The target is the phage gp6-like head-tail connector protein from Bacillota.

Target sequence: MLTIEEVKQYLHLDSDAEDDYLRILILLAGEMCENYTRLAMPDELPESYKQAMLVCIGYFFEQRDGTKNGVPSIFYTLLRPYRKAAF

Starting minibinder sequence: SEEEFERKVRRIMRRVIKVPPNLSPEELRNIRRQIVQAFFQQYLEQEKEEEEEEEEEEAALAAAAAA

Computed backbone of the complex, before any changes:
Amino acid sequence: MLTIEEVKQYLHLDSDAEDDYLRILILLAGEMCENYTRLAMPDELPESYKQAMLVCIGYFFEQRDGTKNGVPSIFYTLLRPYRKAAF
Amino acid sequence: SEEEFERKVRRIMRRVIKVPPNLSPEELRNIRRQIVQAFFQQYLEQEKEEEEEEEEEEAALAAAAAA
């Protein structure tokens, strides 16, 4: 599971001012990952999976005014190995 | 489908609203916009991949029929 402390370390934040927003971003990143992989989020996140969530969170955190479209393509590249095949 | 996309967005917004409400209405509106844009992009990517898979299957069937 990705913790808010791990997110804050990734973003280089040292205060609690953004904690409620970060909780929302963690929830959003999890929904993005589950939607793309077509699988429920595992309890123990592989490092690549965790990195994809962090990339997603960082992107939304820096773009919170909503002026840009979509997450960086690396998000999908990091998650592709975990994606359920569509047969 | 557009219907499936809309259901996913509504489900996510219900979860976002349940997070303790210390966000302004403007912040919530921006979050909703981010959600819609991100999932629409992901929806298009999934449709593109599905179309490529269907084209590959059709080509394989055509090749098999020609053999």
């Amino acid at each position: 599971m990705l913790t808010i402390e791990e997110v804050k370390q990734y973003l280089h934040l040292d205060s609690d001012a953004e904690d409620d927003y970060l909780r929302i971003l963690i929830l959003l990143a999890g929904e993005m990952c589950e939607n793309y992989t077509r699988l429920a989020m595992p309890d123990e996140l592989p490092e690549s999976y965790k990195q994809a969530m962090l990339v997603c969170i960082g992107y939304f955190f820096e773009q919170r005014d909503g002026t840009k479209n979509g997450v960086p393509s690396i998000f999908y590249t990091l998650l592709r190995p975990y994606r359920k095949a569509a047969f | 489908s557009e219907e499936e996309f809309e259901r996913k967005v509504r489900r996510i917004m219900r979860r976002v609203i349940k997070v303790p409400p210390n966000l302004s209405p403007e912040e919530l509106r921006n979050i909703r916009r981010q959600i819609v844009q991100a999932f629409f992009q992901q929806y298009l990517e999934q449709e593109k991949e599905e179309e490529e898979e269907e084209e590959e299957e059709e080509a394989a069937l055509a090749a098999a029929a020609a053999a």

All structures and binding effects described here are computed predictions, and none has been measured.

## Round 1: Ala38→Glu, Glu49→Gln

With Ala38→Glu and Glu49→Gln, both in helix 2, the binder ranks worse than the starting design, which remains the reference (the best design so far). The pair moves a negative charge along the helix. Neither design can be placed reliably on the target, so contacts cannot explain the difference.

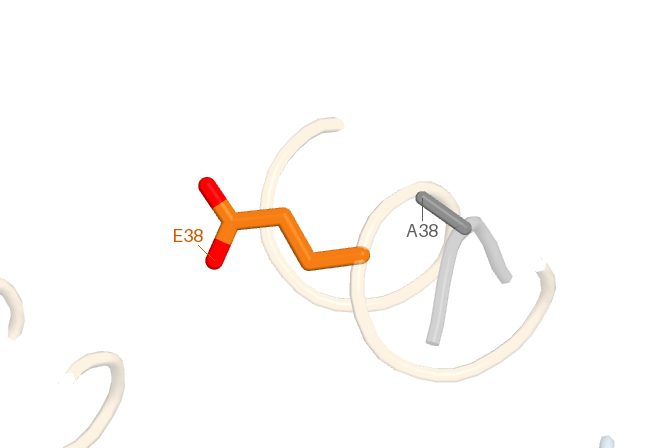
Ala38→Glu, with the old binder laid onto the new pose, the old side chain gray and the new one orange; target residues, blue in close-ups, are too distant to be drawn. In every panel, a dashed line is a polar contact in that particular model; the text goes by what most predictions agree on, which may be fewer bonds.

## Round 2: Ile12→Leu, Phe39→His

Ile12→Leu in helix 1 and Phe39→His in helix 2 are together predicted to weaken binding. One reshapes an aliphatic side chain, and the other makes an aromatic ring smaller and more polar. The binding mode is still uncertain, and the two effects cannot be separated.

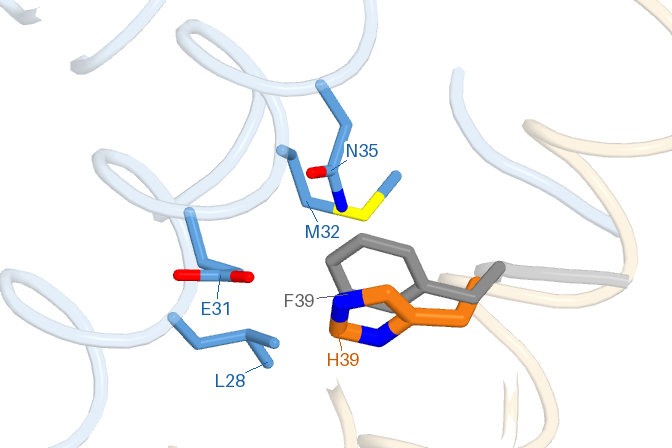
Phe39→His, with target Leu28, Glu31, Met32 and Asn35.

## Round 3: Arg15→Met, Asn30→Leu

Arg15→Met in helix 1 comes with Asn30→Leu in helix 2, and predicted binding is reduced. Both replace polar side chains with hydrophobic ones, and the first removes a positive charge. The added nonpolar surface does not produce a well-defined complex.

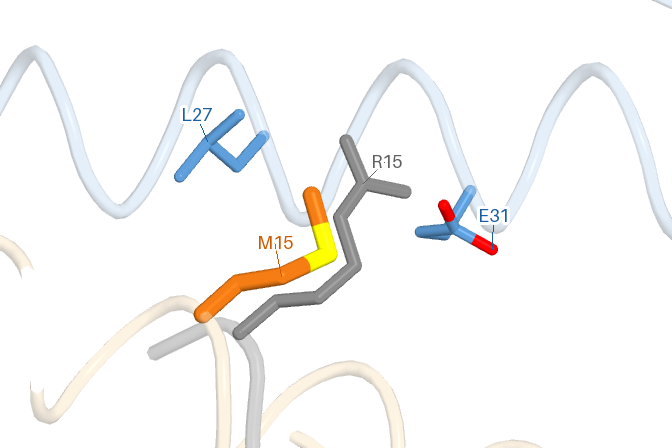
Arg15→Met, with target Leu27 and Glu31.

## Round 4: Phe39→Val

Phe39→Val alone ranks worse. Valine stays hydrophobic but offers less surface and suits a helix less well. Either property could matter, though there is no dependable interface to check this against.

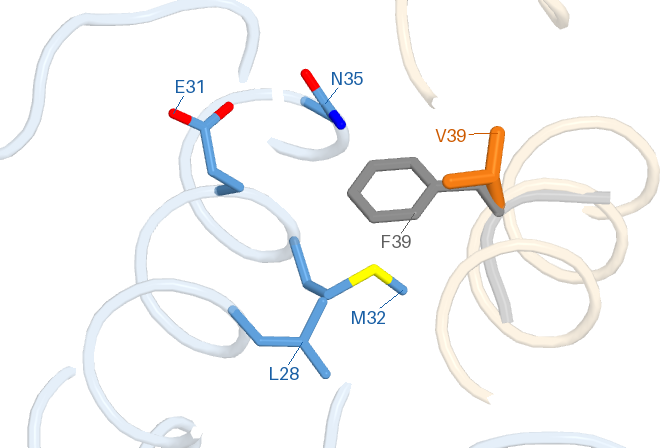
Phe39→Val, with target Leu28, Glu31, Met32 and Asn35.

## Round 5: Arg15→Tyr, Arg33→Leu

The variant carrying Arg15→Tyr and Arg33→Leu is expected to be a weaker binder. Each helix loses a positive charge, but the binder's position remains unresolved, leaving the cause unknown. The starting design is still the reference.

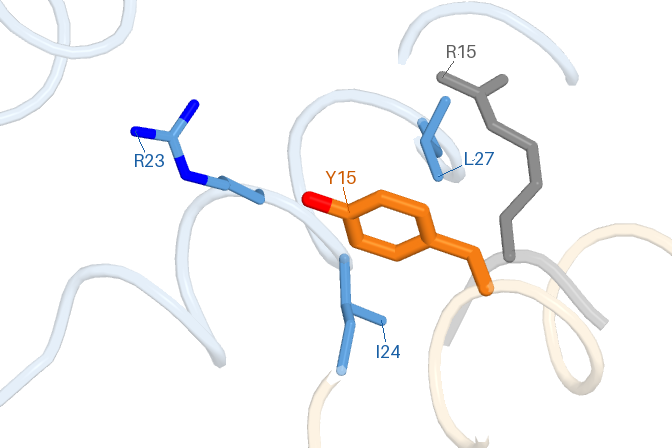
Arg15→Tyr, with the old binder laid onto the new pose, and target Arg23, Ile24 and Leu27.

## Round 6: Pro20→Val, Glu50→Asp

Pro20→Val, in the loop between the helices, and Glu50→Asp, in helix 2, are predicted to strengthen binding greatly. This design becomes the reference.

The binder now has a well-defined place on the target. Its Val20 rests against target Asp20 and Ile24, while its Asp50 forms salt bridges with target Arg38 and Arg83. Valine lifts proline's backbone constraint and may let the loop settle onto Ile24. Aspartate keeps the negative charge on a shorter side chain, which may position it better for the arginines. Either mutation, or both, could account for the gain.

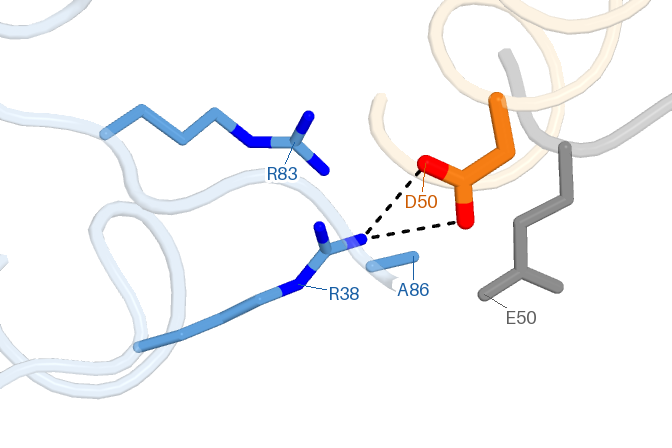
Glu50→Asp, with target Arg38, Arg83 and Ala86.

## Round 7: Glu6→Tyr, Ile12→Met

After Glu6→Tyr and Ile12→Met in helix 1, predicted binding is essentially unchanged, and neither is kept. Position 6 makes no lasting target contact in either form. Ile12 lies against target Glu31, whereas Met12 reaches Leu27 and Leu28.

Elsewhere, binder Val19 gains target Leu27, and binder Phe39 trades target Asn35 for Leu28. Binder Ile35 loses Leu28, and Lys8 loses its hydrogen bond to Asn35. The gains and losses appear to balance.

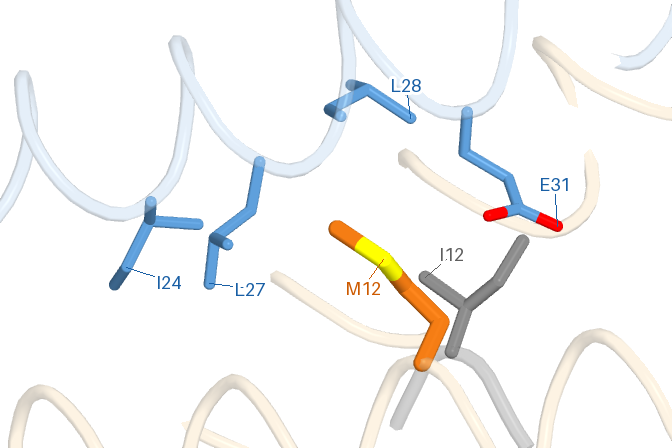
Ile12→Met, with target Ile24, Leu27, Leu28 and Glu31.

## Round 8: Val16→Phe, Glu53→Gln

Combining Val16→Phe in helix 1 with Glu53→Gln in helix 2 gives a design that ranks far worse. In the reference, Val16 sits against target Ile24 and Glu53 forms a salt bridge with target Arg83. The variant can no longer be positioned with confidence. A bulky ring may crowd the first site, and a neutral amide cannot keep the ion pair at the second, so either could be responsible.

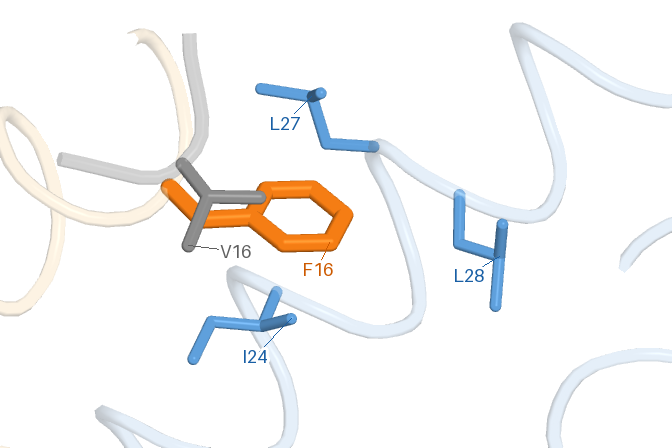
Val16→Phe, with target Ile24, Leu27 and Leu28.

## Round 9: Arg11→Tyr

Arg11→Tyr in helix 1 leaves predicted binding about the same and is not carried forward. The arginine forms a salt bridge with target Glu31, which the tyrosine only grazes. That bridge seems dispensable, perhaps because binder Arg15 also pairs with Glu31.

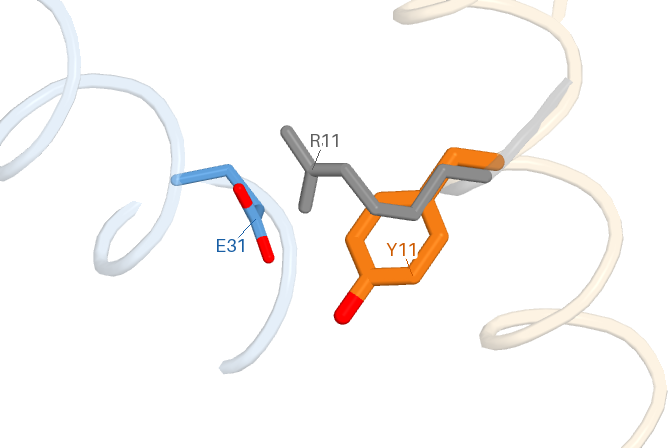
Arg11→Tyr, with target Glu31.

## Round 10: Gln37→His, Gln46→Glu

With Gln37→His and Gln46→Glu in helix 2, the design ranks about level with the reference, which stays. Gln37 hydrogen-bonds to the backbone of target Gly66, while His37 merely brushes Lys68, Asn69 and Gly70. Glu46 keeps the contact with target Tyr36 but loses the hydrogen bond to the Asn35 backbone, as expected of a carboxylate lacking a donor. Binder Val16 gains contact with target Leu27. Either the lost bonds contribute little or this extra packing offsets them.

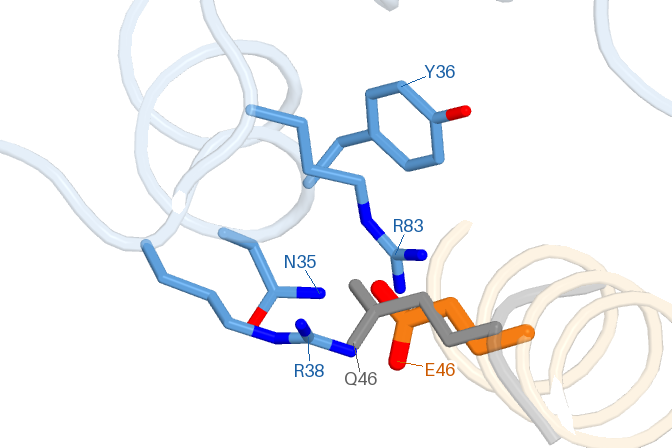
Gln46→Glu, with target Asn35, Tyr36, Arg38 and Arg83.

## Round 11: Glu45→Gln, Gln46→Asn

Glu45→Gln and Gln46→Asn change neighbours in helix 2, and predicted binding is improved. Both enter the reference.

Position 45 loses its charge but still leans on target Tyr76. At 46, the shorter amide gives up target Tyr36 and the Asn35 backbone, and hydrogen-bonds to Arg83 instead. The new partner is a plausible source of the gain, although a neutral residue beside Tyr76 may also help.

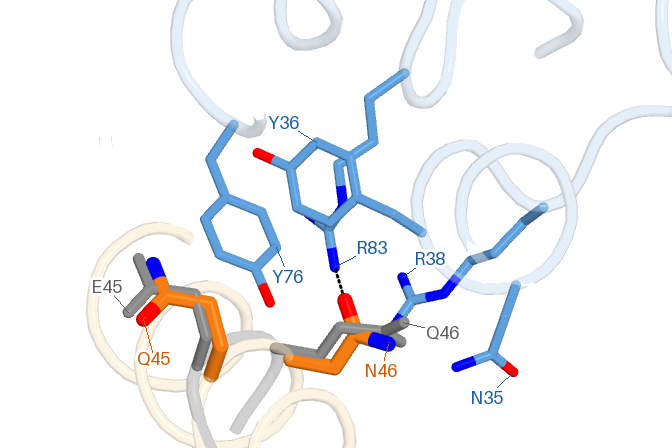
Gln46→Asn and Glu45→Gln, with target Asn35, Tyr36, Arg38, Tyr76 and Arg83.

## Round 12: Arg15→Met, Val16→Phe

Arg15→Met and Val16→Phe in helix 1 are expected to make a much weaker binder. Met15 retains target Leu27 and adds Ile24, but the salt bridge to Glu31 is gone. Phe16 touches target Tyr21 as well as Ile24.

The surroundings shift too. Binder Lys8 and Ile12 gain target Glu31 and Leu28 respectively, Val19 moves from target Arg23 to Asp20, and loop residues Val20 and Leu23 both lose Ile24. Both designs containing Phe16 fare far worse, suggesting that the ring displaces the loop, but neither tests it alone.

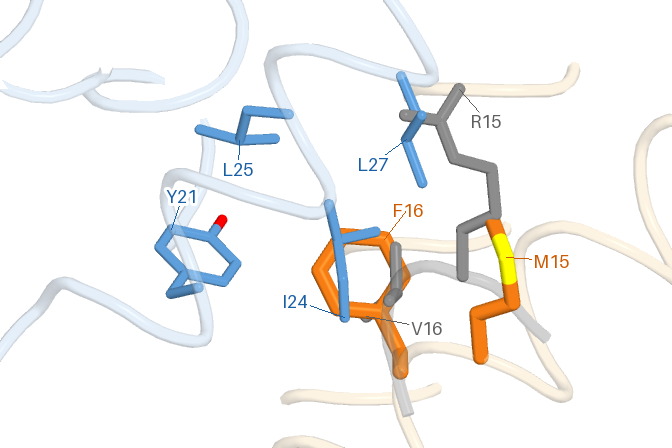
Val16→Phe and Arg15→Met, with the old binder laid onto the new pose, and target Tyr21, Ile24, Leu25 and Leu27.

## Round 13: Phe40→Tyr

Phe40→Tyr in helix 2 has no clear effect on predicted binding and is not kept. Neither ring engages the target consistently, so the added hydroxyl has no steady partner there. Binder Glu53 and Glu54 pick up contacts with the target's terminal Phe87, without evident benefit.

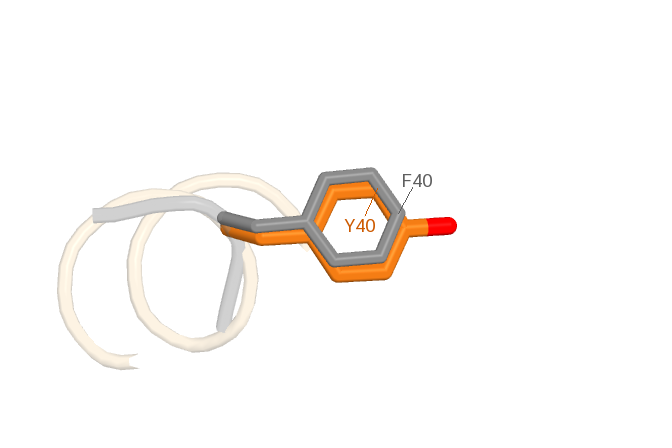
Phe40→Tyr, with no target residue near enough to be drawn.

## Round 14: Gln42→Leu

Gln42→Leu in helix 2 is predicted to strengthen binding and joins the reference. The glutamine contacts target Met32, Asn35, Tyr36 and Tyr76, with hydrogen bonds to Asn35 and the Met32 backbone. Leucine gives up those bonds and Tyr76 but stays nestled against Met32, Asn35 and Tyr36.

A site lined by methionine and tyrosine probably prefers a nonpolar side chain, which costs less than an amide to remove from water. Neighbours may contribute too: binder Gln41 now touches target Val71 and hydrogen-bonds to its backbone, and Asn46 gains a hydrogen bond to target Asn35 as Lys8 loses one.

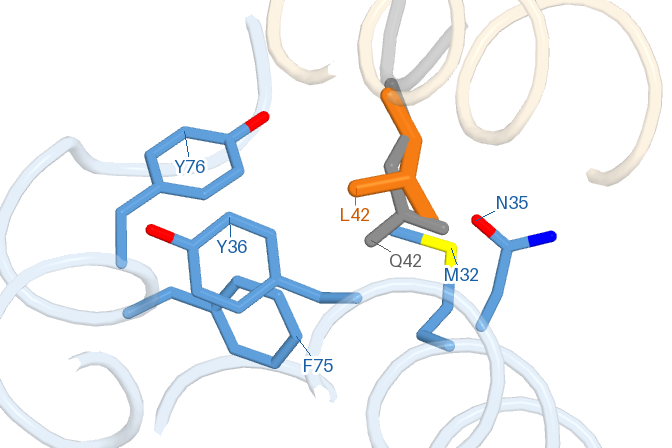
Gln42→Leu, with target Met32, Asn35, Tyr36, Phe75 and Tyr76.

## Round 15: Leu23→Thr, Leu42→Phe

With Leu23→Thr in the loop and Leu42→Phe in helix 2, predicted binding is sharply reduced. In the reference, Leu23 covers target Ile24, and Leu42 fits against Met32, Asn35 and Tyr36. The variant has no trustworthy binding mode. Threonine may offer too little hydrophobic surface, phenylalanine may be too large, or both.

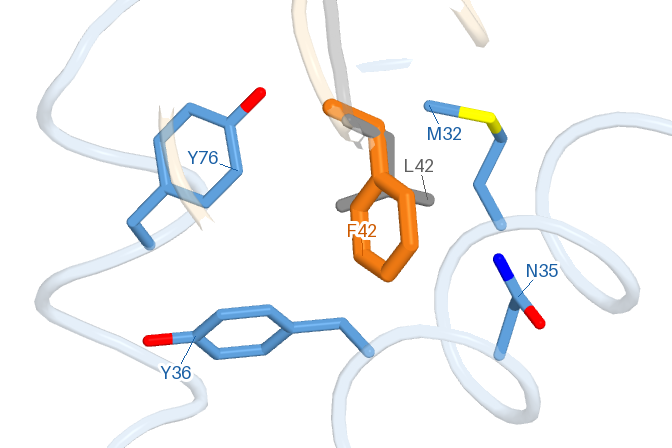
Leu42→Phe, with target Met32, Asn35, Tyr36 and Tyr76.

## Round 16: Ala38→Arg

Ala38→Arg in helix 2 ranks worse. Both residues contact target Met32 and Phe60, but arginine brings a long, charged side chain to this hydrophobic spot. One turn away, binder Gln34 loses its packing against Phe60 and its hydrogen bonds to target Tyr21 and the Phe60 backbone. Alanine's small size probably lets the helix approach closely enough for those interactions.

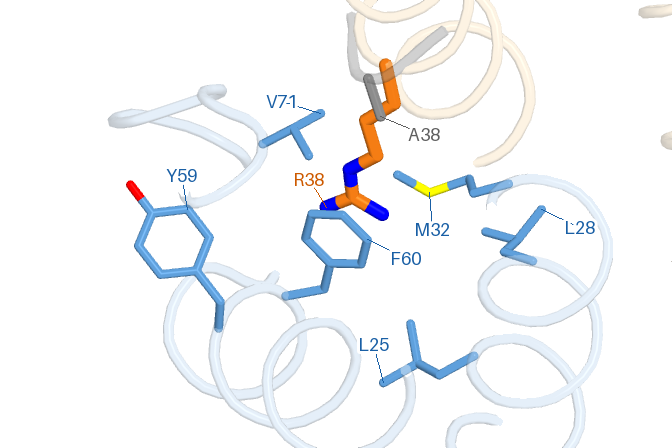
Ala38→Arg, with target Leu25, Leu28, Met32, Tyr59, Phe60 and Val71.

## Round 17: Gln41→Ser, Glu47→Lys

Gln41→Ser and Glu47→Lys in helix 2 leave predicted binding roughly unchanged, so the reference stands. Gln41 lies along target Gly70 and Val71 and hydrogen-bonds to the Val71 backbone, while the shorter serine only skims these residues and Tyr76. Position 47 has no persistent contact with either charge. The Gln41 contacts therefore seem nonessential.

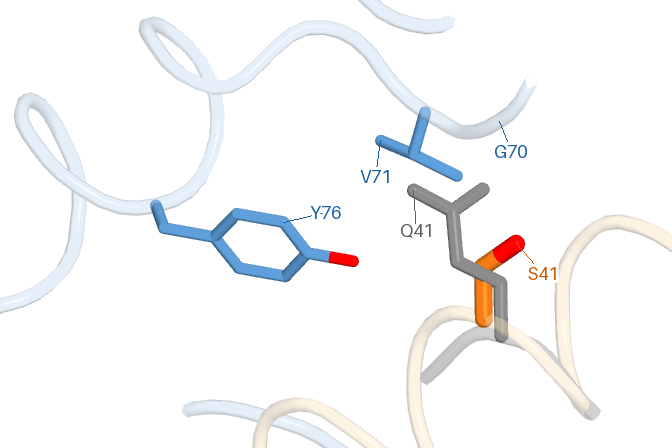
Gln41→Ser, with target Gly70, Val71 and Tyr76.

## Round 18: Lys8→Asn

Lys8→Asn in helix 1 ranks about the same and is not adopted. Both side chains make only glancing contact with target Asn35, consistent with a peripheral position where length and charge matter little.

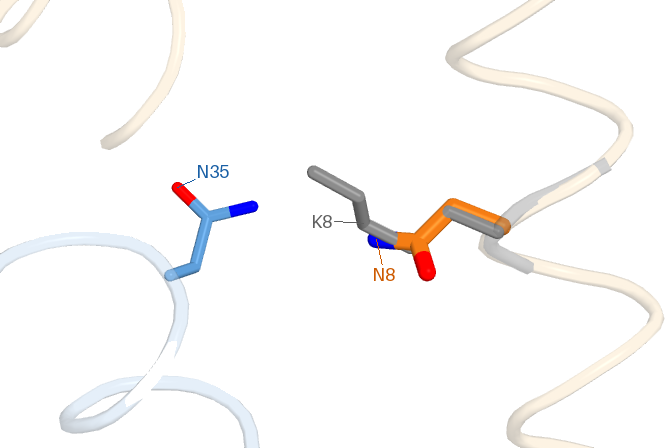
Lys8→Asn, with target Asn35.

## Round 19: Asp50→Lys

The Asp50→Lys variant, altered in helix 2, is expected to be a weaker binder. The salt bridges to target Arg38 and Arg83 disappear, and lysine finds no stable partner, probably because the arginines repel it. Binder Leu42 gains contact with target Tyr76, which evidently does not compensate.

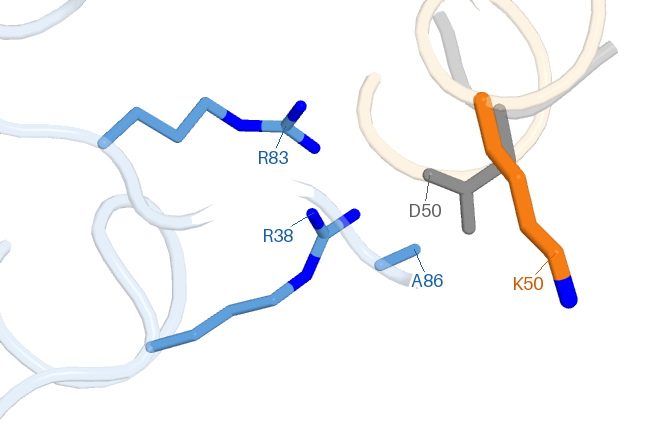
Asp50→Lys, with target Arg38, Arg83 and Ala86.

## Final design

The best design is the reference from round 14, carrying Pro20→Val, Gln42→Leu, Glu45→Gln, Gln46→Asn and Glu50→Asp. It ranks far better than the start and has a confidently predicted interface.

Final sequence: SEEEFERKVRRIMRRVIKVVPNLSPEELRNIRRQIVQAFFQLYLQNEKEDEEEEEEEEAALAAAAAA

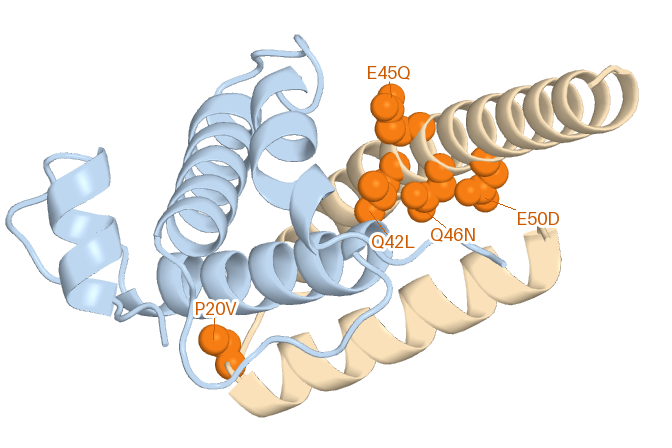
The whole final complex, with the target pale blue, the binder pale orange and the side chains that differ from the start as orange spheres.

## What the target wants from a binder

The predictions favor a closely fitted hydrophobic centre on helix 2. Binder Ile35, Ala38, Phe39 and Leu42 cover the target surface around Leu28, Met32, Tyr36 and Phe60. Single mutations support alanine over arginine at 38 and leucine over glutamine at 42, and, in the starting design, phenylalanine over valine at 39. A second nonpolar cluster, binder Val16, Val20, Leu23 and Ile31, surrounds target Ile24 and appears to suit medium-sized aliphatic side chains.

Around these patches, the predictions favor complementary polar groups. Binder Glu49, Asp50 and Glu53 meet the basic patch of target Arg38, Arg80 and Arg83, with the clearest evidence for an acid at 50. Neutral amides are favored as a pair at 45 and 46, and Gln34 hydrogen-bonds to target Tyr21 and the Phe60 backbone. Binder Arg11 and Arg15 pair with target Glu31, although Arg11 is replaceable. The substitutions tried at 6, 8, 37, 40, 41 and 47 make little predicted difference.

The predictions disfavor a positive charge at 50 and a large charged residue at 38. Phenylalanine at 16 or 42, threonine at 23 and loss of charge at 15, 49 or 53 also look risky, though each is seen only alongside another mutation.